The binder covered a helical face of the target that ran from a polar stretch, past a hydrophobic patch, to a lysine and a histidine, with a loop alongside. The target was a RusA family crossover junction endodeoxyribonuclease from Veillonella montpellierensis.

Target sequence: MTDEIMSITLDCQYPTLNEYINVERYNRYSANSQKQKYTNITKMLAKHCNKVTEKADMLFEWHVATKHDHDNIAFAKKFILDGFKQAGVIKDDKQAYIGHLYDEFYKDTRSYVIVHVLKHQSNGRLKG

Starting binder: SYREDIEEFIKIIKKNRKAVEKYIKENHPKKELLDYLIGIRDEYDNAAEYYKIGLRSQGKKGLKEVKELIKEQRKKFRKLKKKAKEIYDRLNQ

Backbone model:
């Protein structure tokens, strides 16, 4: 990608939205523990990445070995952004630092995600 | 090898997790105690996953980061165990 600042491979199968909701209904301590788990995994995997000091766009390249719906899978961006913030990859997960978010989904034999951090484009990738 | 040592740690963690789960199923603890036991179970699950992912993604280099997470987690783990013991003792006086 010509506008790519870096990419980070997160070799982890993150929980879906449905899995998160089910855990929360079961026990609120378990929901918090699950959020902490995946935020910590992301922080660990991103610890040595370059720091992004300006507003950036992100492309989430989801590799999917399951049959879960794509919006259900893409929920995990919440854990990933929190982890990037805690690792210092981004200064904050607010709109001042996070621009466009894109999702692409590819069938694969394992579930994982590659996050491409892109130079921010005010019109995004849709303007050709 | 360090890989074999880590796999043994994961096995021990899973055994301890199963013991907590067995206690919950056999004793049907009240919610006040149950919440802390679930927390302990979850922290065993988290520890096992940190080791597995760290080793898989970063090999021996990843163990440094896993050890830092585990050190922080042990503080949380000790607090959970202490609280669970206090509640258990009070309920069984």
């Amino acid at each position: 990608m010509t506008d790519e600042i870096m990419s980070i491979t997160l070799d982890c199968q993150y929980p879906t939205l449905n899995e998160y909701i089910n855990v929360e209904r079961y026990n609120r301590y378990s929901a918090n523990s699950q959020k902490q788990k995946y935020t910590n995994i992301t922080k660990m995997l991103a610890k040595h990445c370059n720091k992004v000091t300006e507003k950036a766009d992100m492309l989430f390249e989801w590799h999917v070995a399951t049959k879960h719906d794509h919006d259900n899978i893409a929920f995990a961006k919440k854990f990933i952004l929190d982890g990037f913030k805690q690792a210092g990859v981004i200064k904050d997960d607010k709109q001042a630092y996070i621009g466009h978010l894109y999702d692409e989904f590819y069938k694969d034999t394992r579930s994982y995600v590659i996050v491409h951090v892109l130079k921010h484009q005010s019109n995004g990738r849709l303007k050709g | 090898s360090y890989r074999e040592d880590i796999e043994e740690f994961i096995k021990i963690i899973k055994k301890n997790r199963k013991a907590v789960e067995k206690y919950i199923k056999e004793n049907h603890p009240k919610k006040e105690l149950l919440d802390y036991l679930i927390g302990i179970r979850d922290e065993y699950d988290n520890a096992a996953e940190y080791y597995k992912i760290g080793l898989r993604s970063q090999g021996k280099k990843g163990l440094k980061e896993v050890k830092e997470l585990i050190k922080e987690q042990r503080k949380k783990f000790r607090k959970l165990k202490k609280k669970a013991k206090e509640i258990y003792d009070r309920l069984n006086q």

The binder's second helix lay along this face, from target N27 and Y29 to the patch around I41, M44 and L45 and the loop at D11. Its third helix reached target Q36, M44 and K47. All structures and shifts in binding described here were computed, and none was checked by measurement. Each step was made on the best design so far, called the reference, and compared with it.

## Step 1: Q58L

Binder Q58, in the loop between the second and third helices, only grazed target M44 and L45. With leucine there, the design ranked far higher and became the reference. L58 packed against both residues, probably because a nonpolar side chain suited this greasy patch better than an amide did.

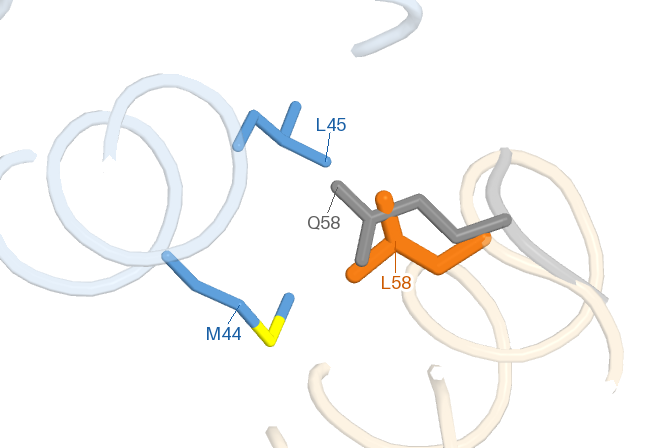
Q58L beside target M44 and L45, with the old side chain gray, the new one orange and target residues blue. These views use one predicted model apiece and draw its polar contacts as dashes; only those that persist from model to model count as bonds in the text.

## Step 2: E43T, I53F, R56E

Binder E43 hydrogen-bonded to target S33, and I53 packed against target C12, I41 and L45. Binder R56 held target D11 through a salt bridge and a backbone hydrogen bond. The combined change was predicted to be very damaging. T43 and E56 found no lasting partners, and F53 lost L45. Putting an acid near D11 was a plausible cause, though not an isolated one.

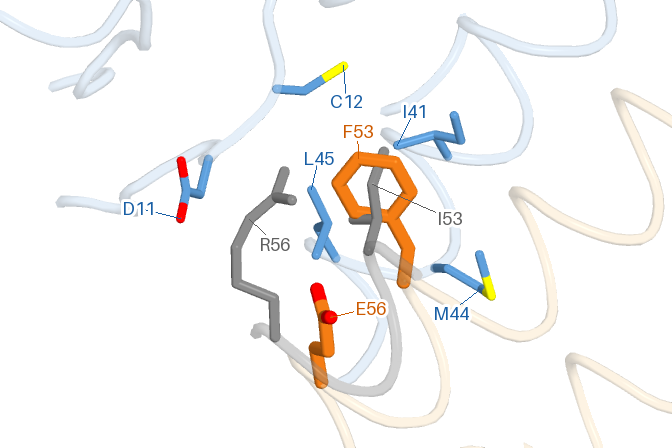
I53F and R56E with target D11, C12, I41, M44 and L45.

## Step 3: E68P

Binder E68, in the third helix, formed a salt bridge with target K47. Proline gave a much poorer predicted binder. The bridge disappeared, as did distant contacts with target Y26 and Y29. Since proline cannot donate a backbone hydrogen bond, a disturbed helix may have added to the loss.

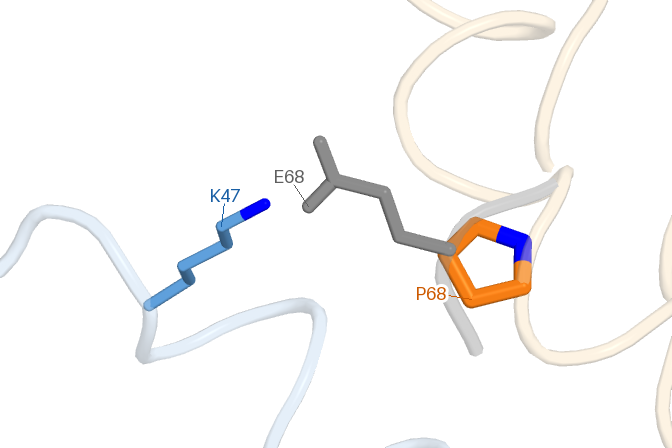
E68P near target K47.

## Step 4: Y36V, N46G, E65W

Binder Y36 packed on and hydrogen-bonded to target Y29, while N46 bonded to target S33 and lay against K37. Binder E65 touched target M44, paired with K47 and bonded to H48. The changes were predicted to be tolerated, and the reference stayed. V36 still packed on Y29, G46 hardly reached K37, and W65 rested on K47 and H48. The lost polar bonds were apparently dispensable or offset by new contacts.

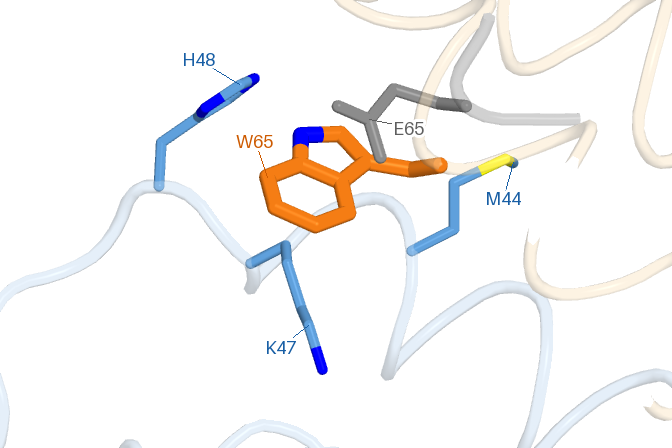
E65W with target M44, K47 and H48.

## Step 5: D42N, N46Q, E65Q

Binder D42, which hydrogen-bonded to target S30, was changed along with N46 (against target S33 and K37) and E65 (against target M44, K47 and H48). This design ranked far lower. Most contacts at these positions survived, though Q65 had no salt bridge to K47. Step 4 had shed that bridge without harm, so the contacts did not readily explain the drop.

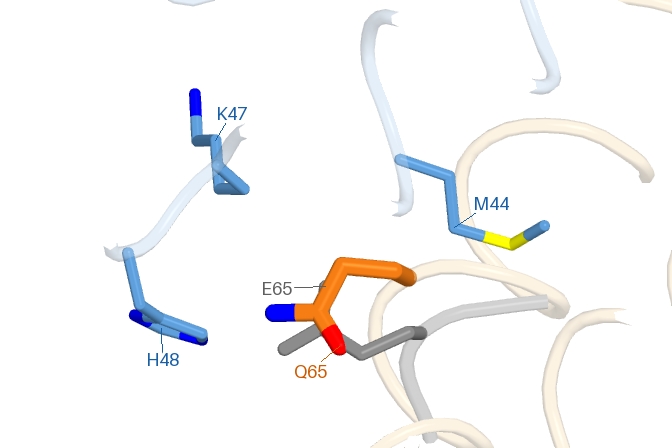
E65Q with target M44, K47 and H48.

## Step 6: K76Q

Binder K76, in the third helix, packed on and hydrogen-bonded to target Q36. Glutamine was predicted to be neutral and was not carried forward. It kept the hydrogen bond, suggesting that this contact needed no positive charge.

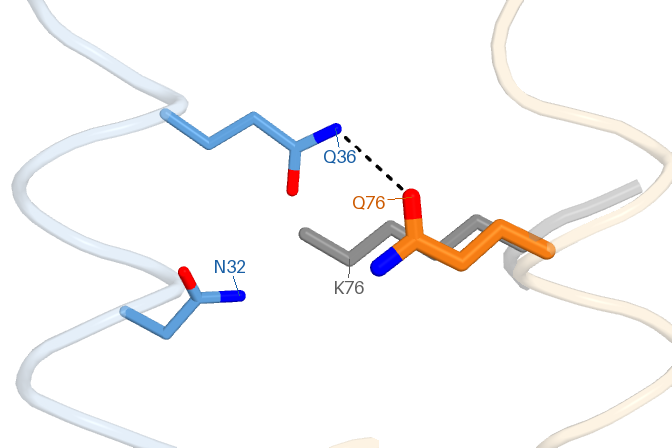
K76Q near target N32 and Q36.

## Step 7: E43Q

Binder E43, the partner of target S33, was replaced by its amide counterpart. The design ranked about level with the reference, which was retained. Q43 bonded to target Q36 instead, so one polar contact seemed to substitute for another.

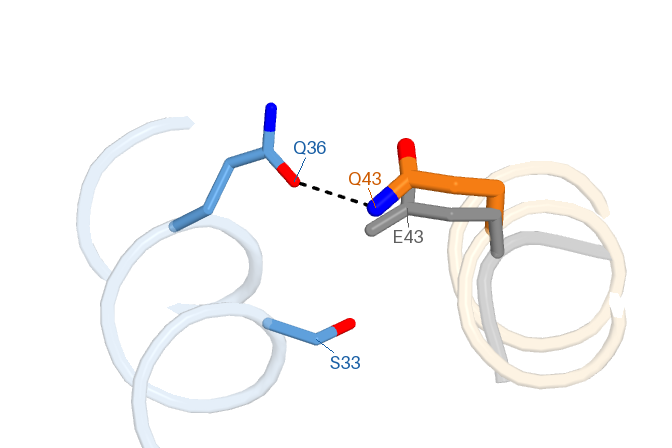
E43Q with target S33 and Q36.

## Step 8: L58V, Q73L, L80F

Binder L58 packed on target M44 and L45, Q73 hydrogen-bonded to target Q36, and L80 had no regular target contact. Replacing them was predicted to impair binding severely. V58 only brushed the patch, and neither L73 nor F80 engaged the target. Valine was probably too short, which would fit step 1, although the other changes may have contributed.

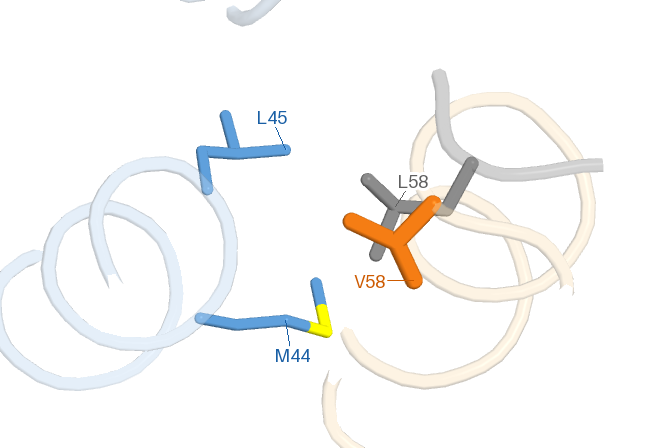
L58V beside target M44 and L45.

## Step 9: D42L, E43T, I53L

Binder D42 and E43 bonded to target S30 and S33 respectively, and I53 sat against target C12, I41 and L45. The variant was a far poorer predicted binder. It could not be placed reliably on the target, so no new contacts could be read and no single change blamed.

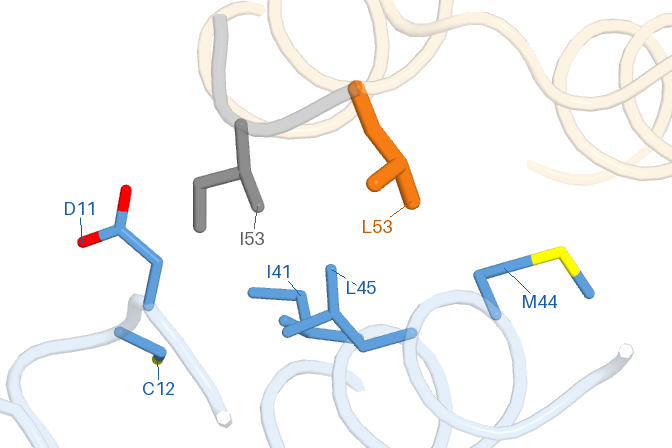
I53L with target D11, C12, I41, M44 and L45.

## Step 10: S57H

Binder S57, at the end of the second helix, lightly touched target D11 and L45. Histidine was predicted to be strongly deleterious. H57 packed on both and hydrogen-bonded to D11, but binder R56 stopped packing on D11 and L58 lost L45. The ring may have crowded its neighbours, gaining contacts at the expense of more useful ones.

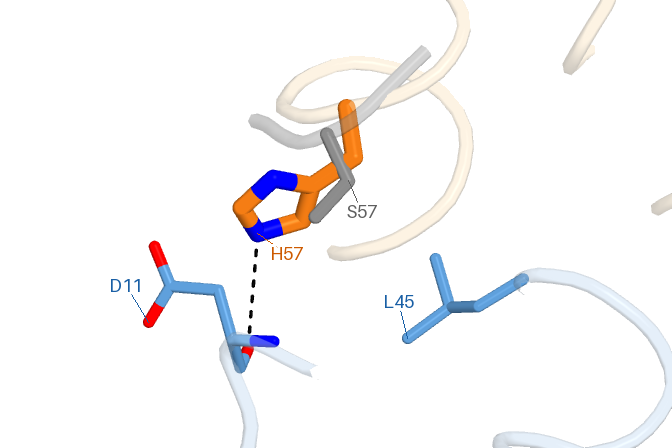
S57H with target D11 and L45.

## Step 11: E43S, I53V, R56L

These changes replaced binder E43 (bonded to target S33), I53 (on the hydrophobic patch) and R56 (paired with target D11). The design ranked much lower. V53 still covered the patch and even reached target M44, whereas S43 and L56 made no stable contacts. As in step 2, losing D11 was a likely contributor.

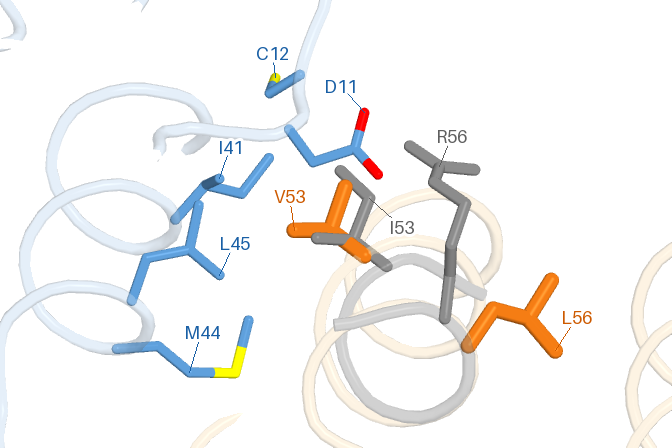
I53V and R56L with target D11, C12, I41, M44 and L45.

## Step 12: S57D

Binder S57, in light contact with target D11 and L45, now became aspartate. This was predicted to impair binding. D57 packed on L45 but brought its negative charge close to D11, probably causing repulsion. Together with step 10, this suggested that a small, uncharged residue fitted best.

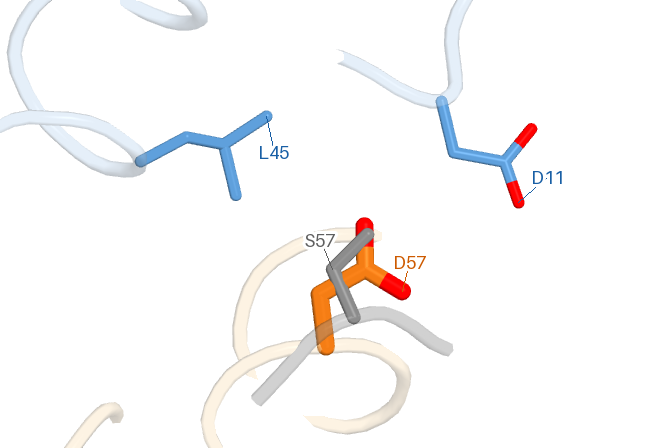
S57D with target D11 and L45.

## Step 13: D42N, E65Q, K76L

Binder D42 bonded to target S30, E65 engaged target M44, K47 and H48, and K76 bonded to target Q36. Changing them gave a poorer predicted binder. N42 kept its bond, Q65 retained only packing on M44 and K47, and L76 lost Q36. Like step 5, this removed two acids facing a lysine-bearing helix, which might have mattered, but neither was tested alone.

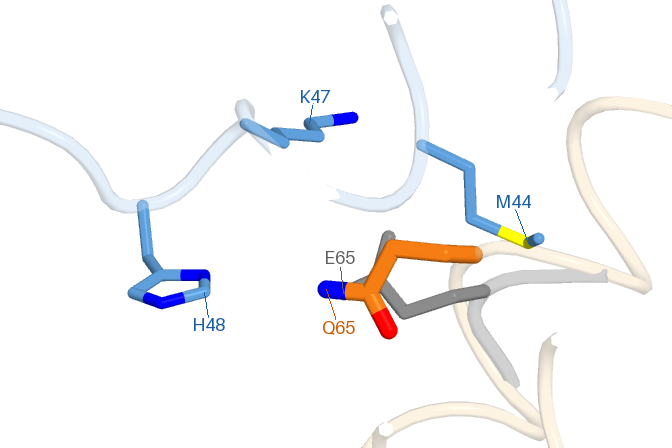
E65Q beside target M44, K47 and H48.

## Step 14: R56I

Here binder R56, with its salt bridge and backbone hydrogen bond to target D11, was changed alone. Isoleucine was predicted to be highly damaging. It scarcely reached D11 and could form neither bond. This was the clearest sign that the loop favored a long, positively charged partner, even though the arginine had also sat near target R110.

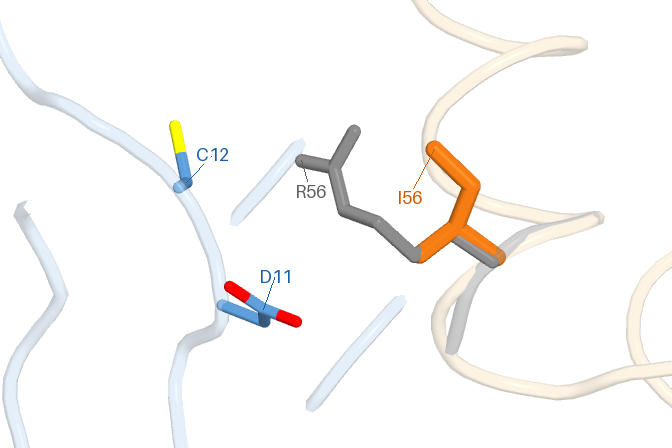
R56I near target D11 and C12.

## Step 15: G54N, V66P, E68F

Binder G54 grazed target M44, V66 packed on it, and E68 paired with target K47. The variant ranked far below the reference. N54 packed on M44 and F68 on K47, but the salt bridge was gone and P66 lost contact. As in step 3, a proline within the third helix and the loss of E68 were both suspects.

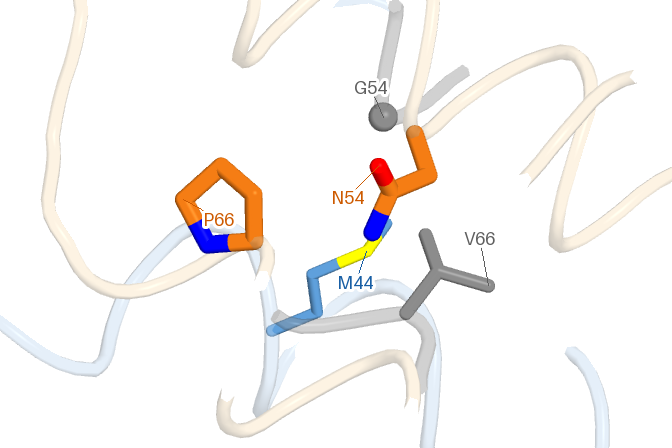
G54N and V66P around target M44.

## Step 16: N46F, E49R, R56H

Binder N46 bonded to target S33, both N46 and E49 lay against target K37, and R56 held target D11. The changes were predicted to be deleterious, and the binder shifted on the target. F46 packed on target K37 and I41, and R49 bonded to target Y38 and the Q13 backbone, while H56 had no lasting contact. The gains apparently did not make up for losing D11 and the bonds to target N27, S30 and S33.

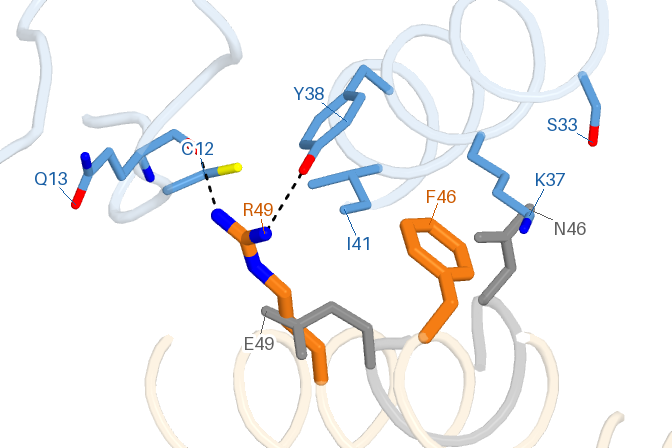
N46F and E49R with target C12, Q13, S33, K37, Y38 and I41.

## Step 17: E49G, L58I, E68Q

Binder E49 rested on target K37, L58 on target M44 and L45, and E68 paired with target K47. The resulting design was a much poorer predicted binder, with no trustworthy placement on the target. A helix-weakening glycine, altered branching at position 58 or the lost charges could each have contributed.

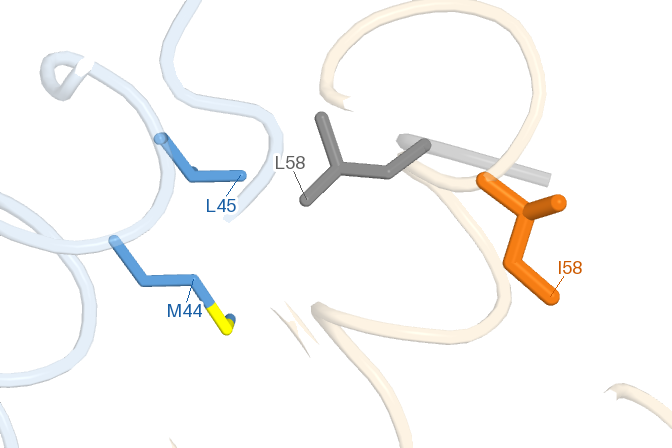
L58I with target M44 and L45, the variant laid onto the earlier design's pose.

## Step 18: K14E, G54A, K60P

Binder K14, in the first helix, and K60, at the start of the third, had no regular target contacts, while G54 just touched target M44. Together the changes were predicted to improve binding, and the design became the reference. A54 packed on M44, and binder E49 gained a salt bridge to target K37, while E14 and P60 stayed off the target. Alanine favors helices more than glycine does, and proline is often comfortable in a helix's first turn, so both may have helped, but their effects were not separated.

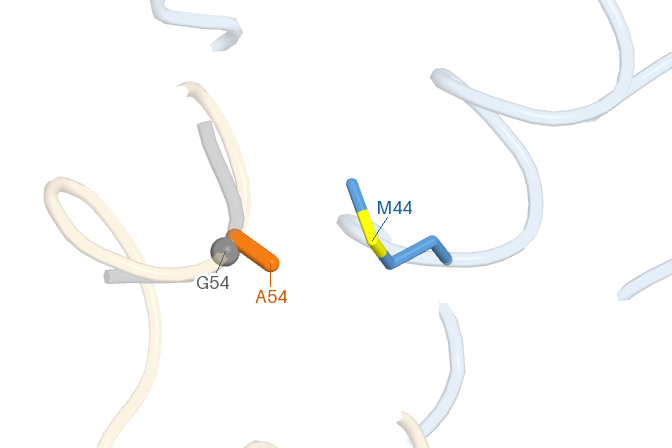
G54A beside target M44.

## What the target wants

The best design came from step 18 and carried K14E, G54A, Q58L and K60P. It ranked far higher than the start, with a confidently modelled interface.

Final binder: SYREDIEEFIKIIEKNRKAVEKYIKENHPKKELLDYLIGIRDEYDNAAEYYKIALRSLGPKGLKEVKELIKEQRKKFRKLKKKAKEIYDRLNQ

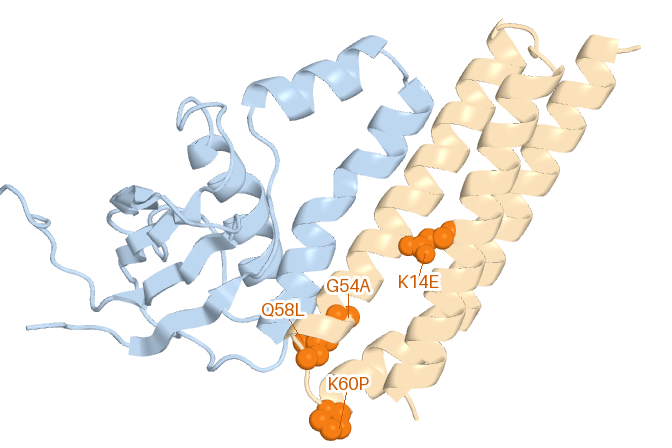
The final complex, with the target pale blue, the binder pale orange and side chains that differ from the start as orange spheres.

The predictions favored nonpolar cover over target I41, M44 and L45, supplied by binder Y50, I53, A54, L58 and V66. Leucine at 58 was the only change that ranked higher on its own. Beside that patch, they favored arginine at binder position 56 to hold target D11, since every design without it ranked lower, and a small, uncharged residue at 57.

Along the polar surface, the favored design kept binder D42 against target S30 and acids at 49, 65 and 68 near target K37 and K47. Evidence for these was less direct, and a design with tryptophan at 65 was tolerated. Binder positions 43 and 76 each accepted glutamine.

The predictions argued against bulk or negative charge at 57, shortening the side chain at 58, and proline inside the third helix, as opposed to at its start.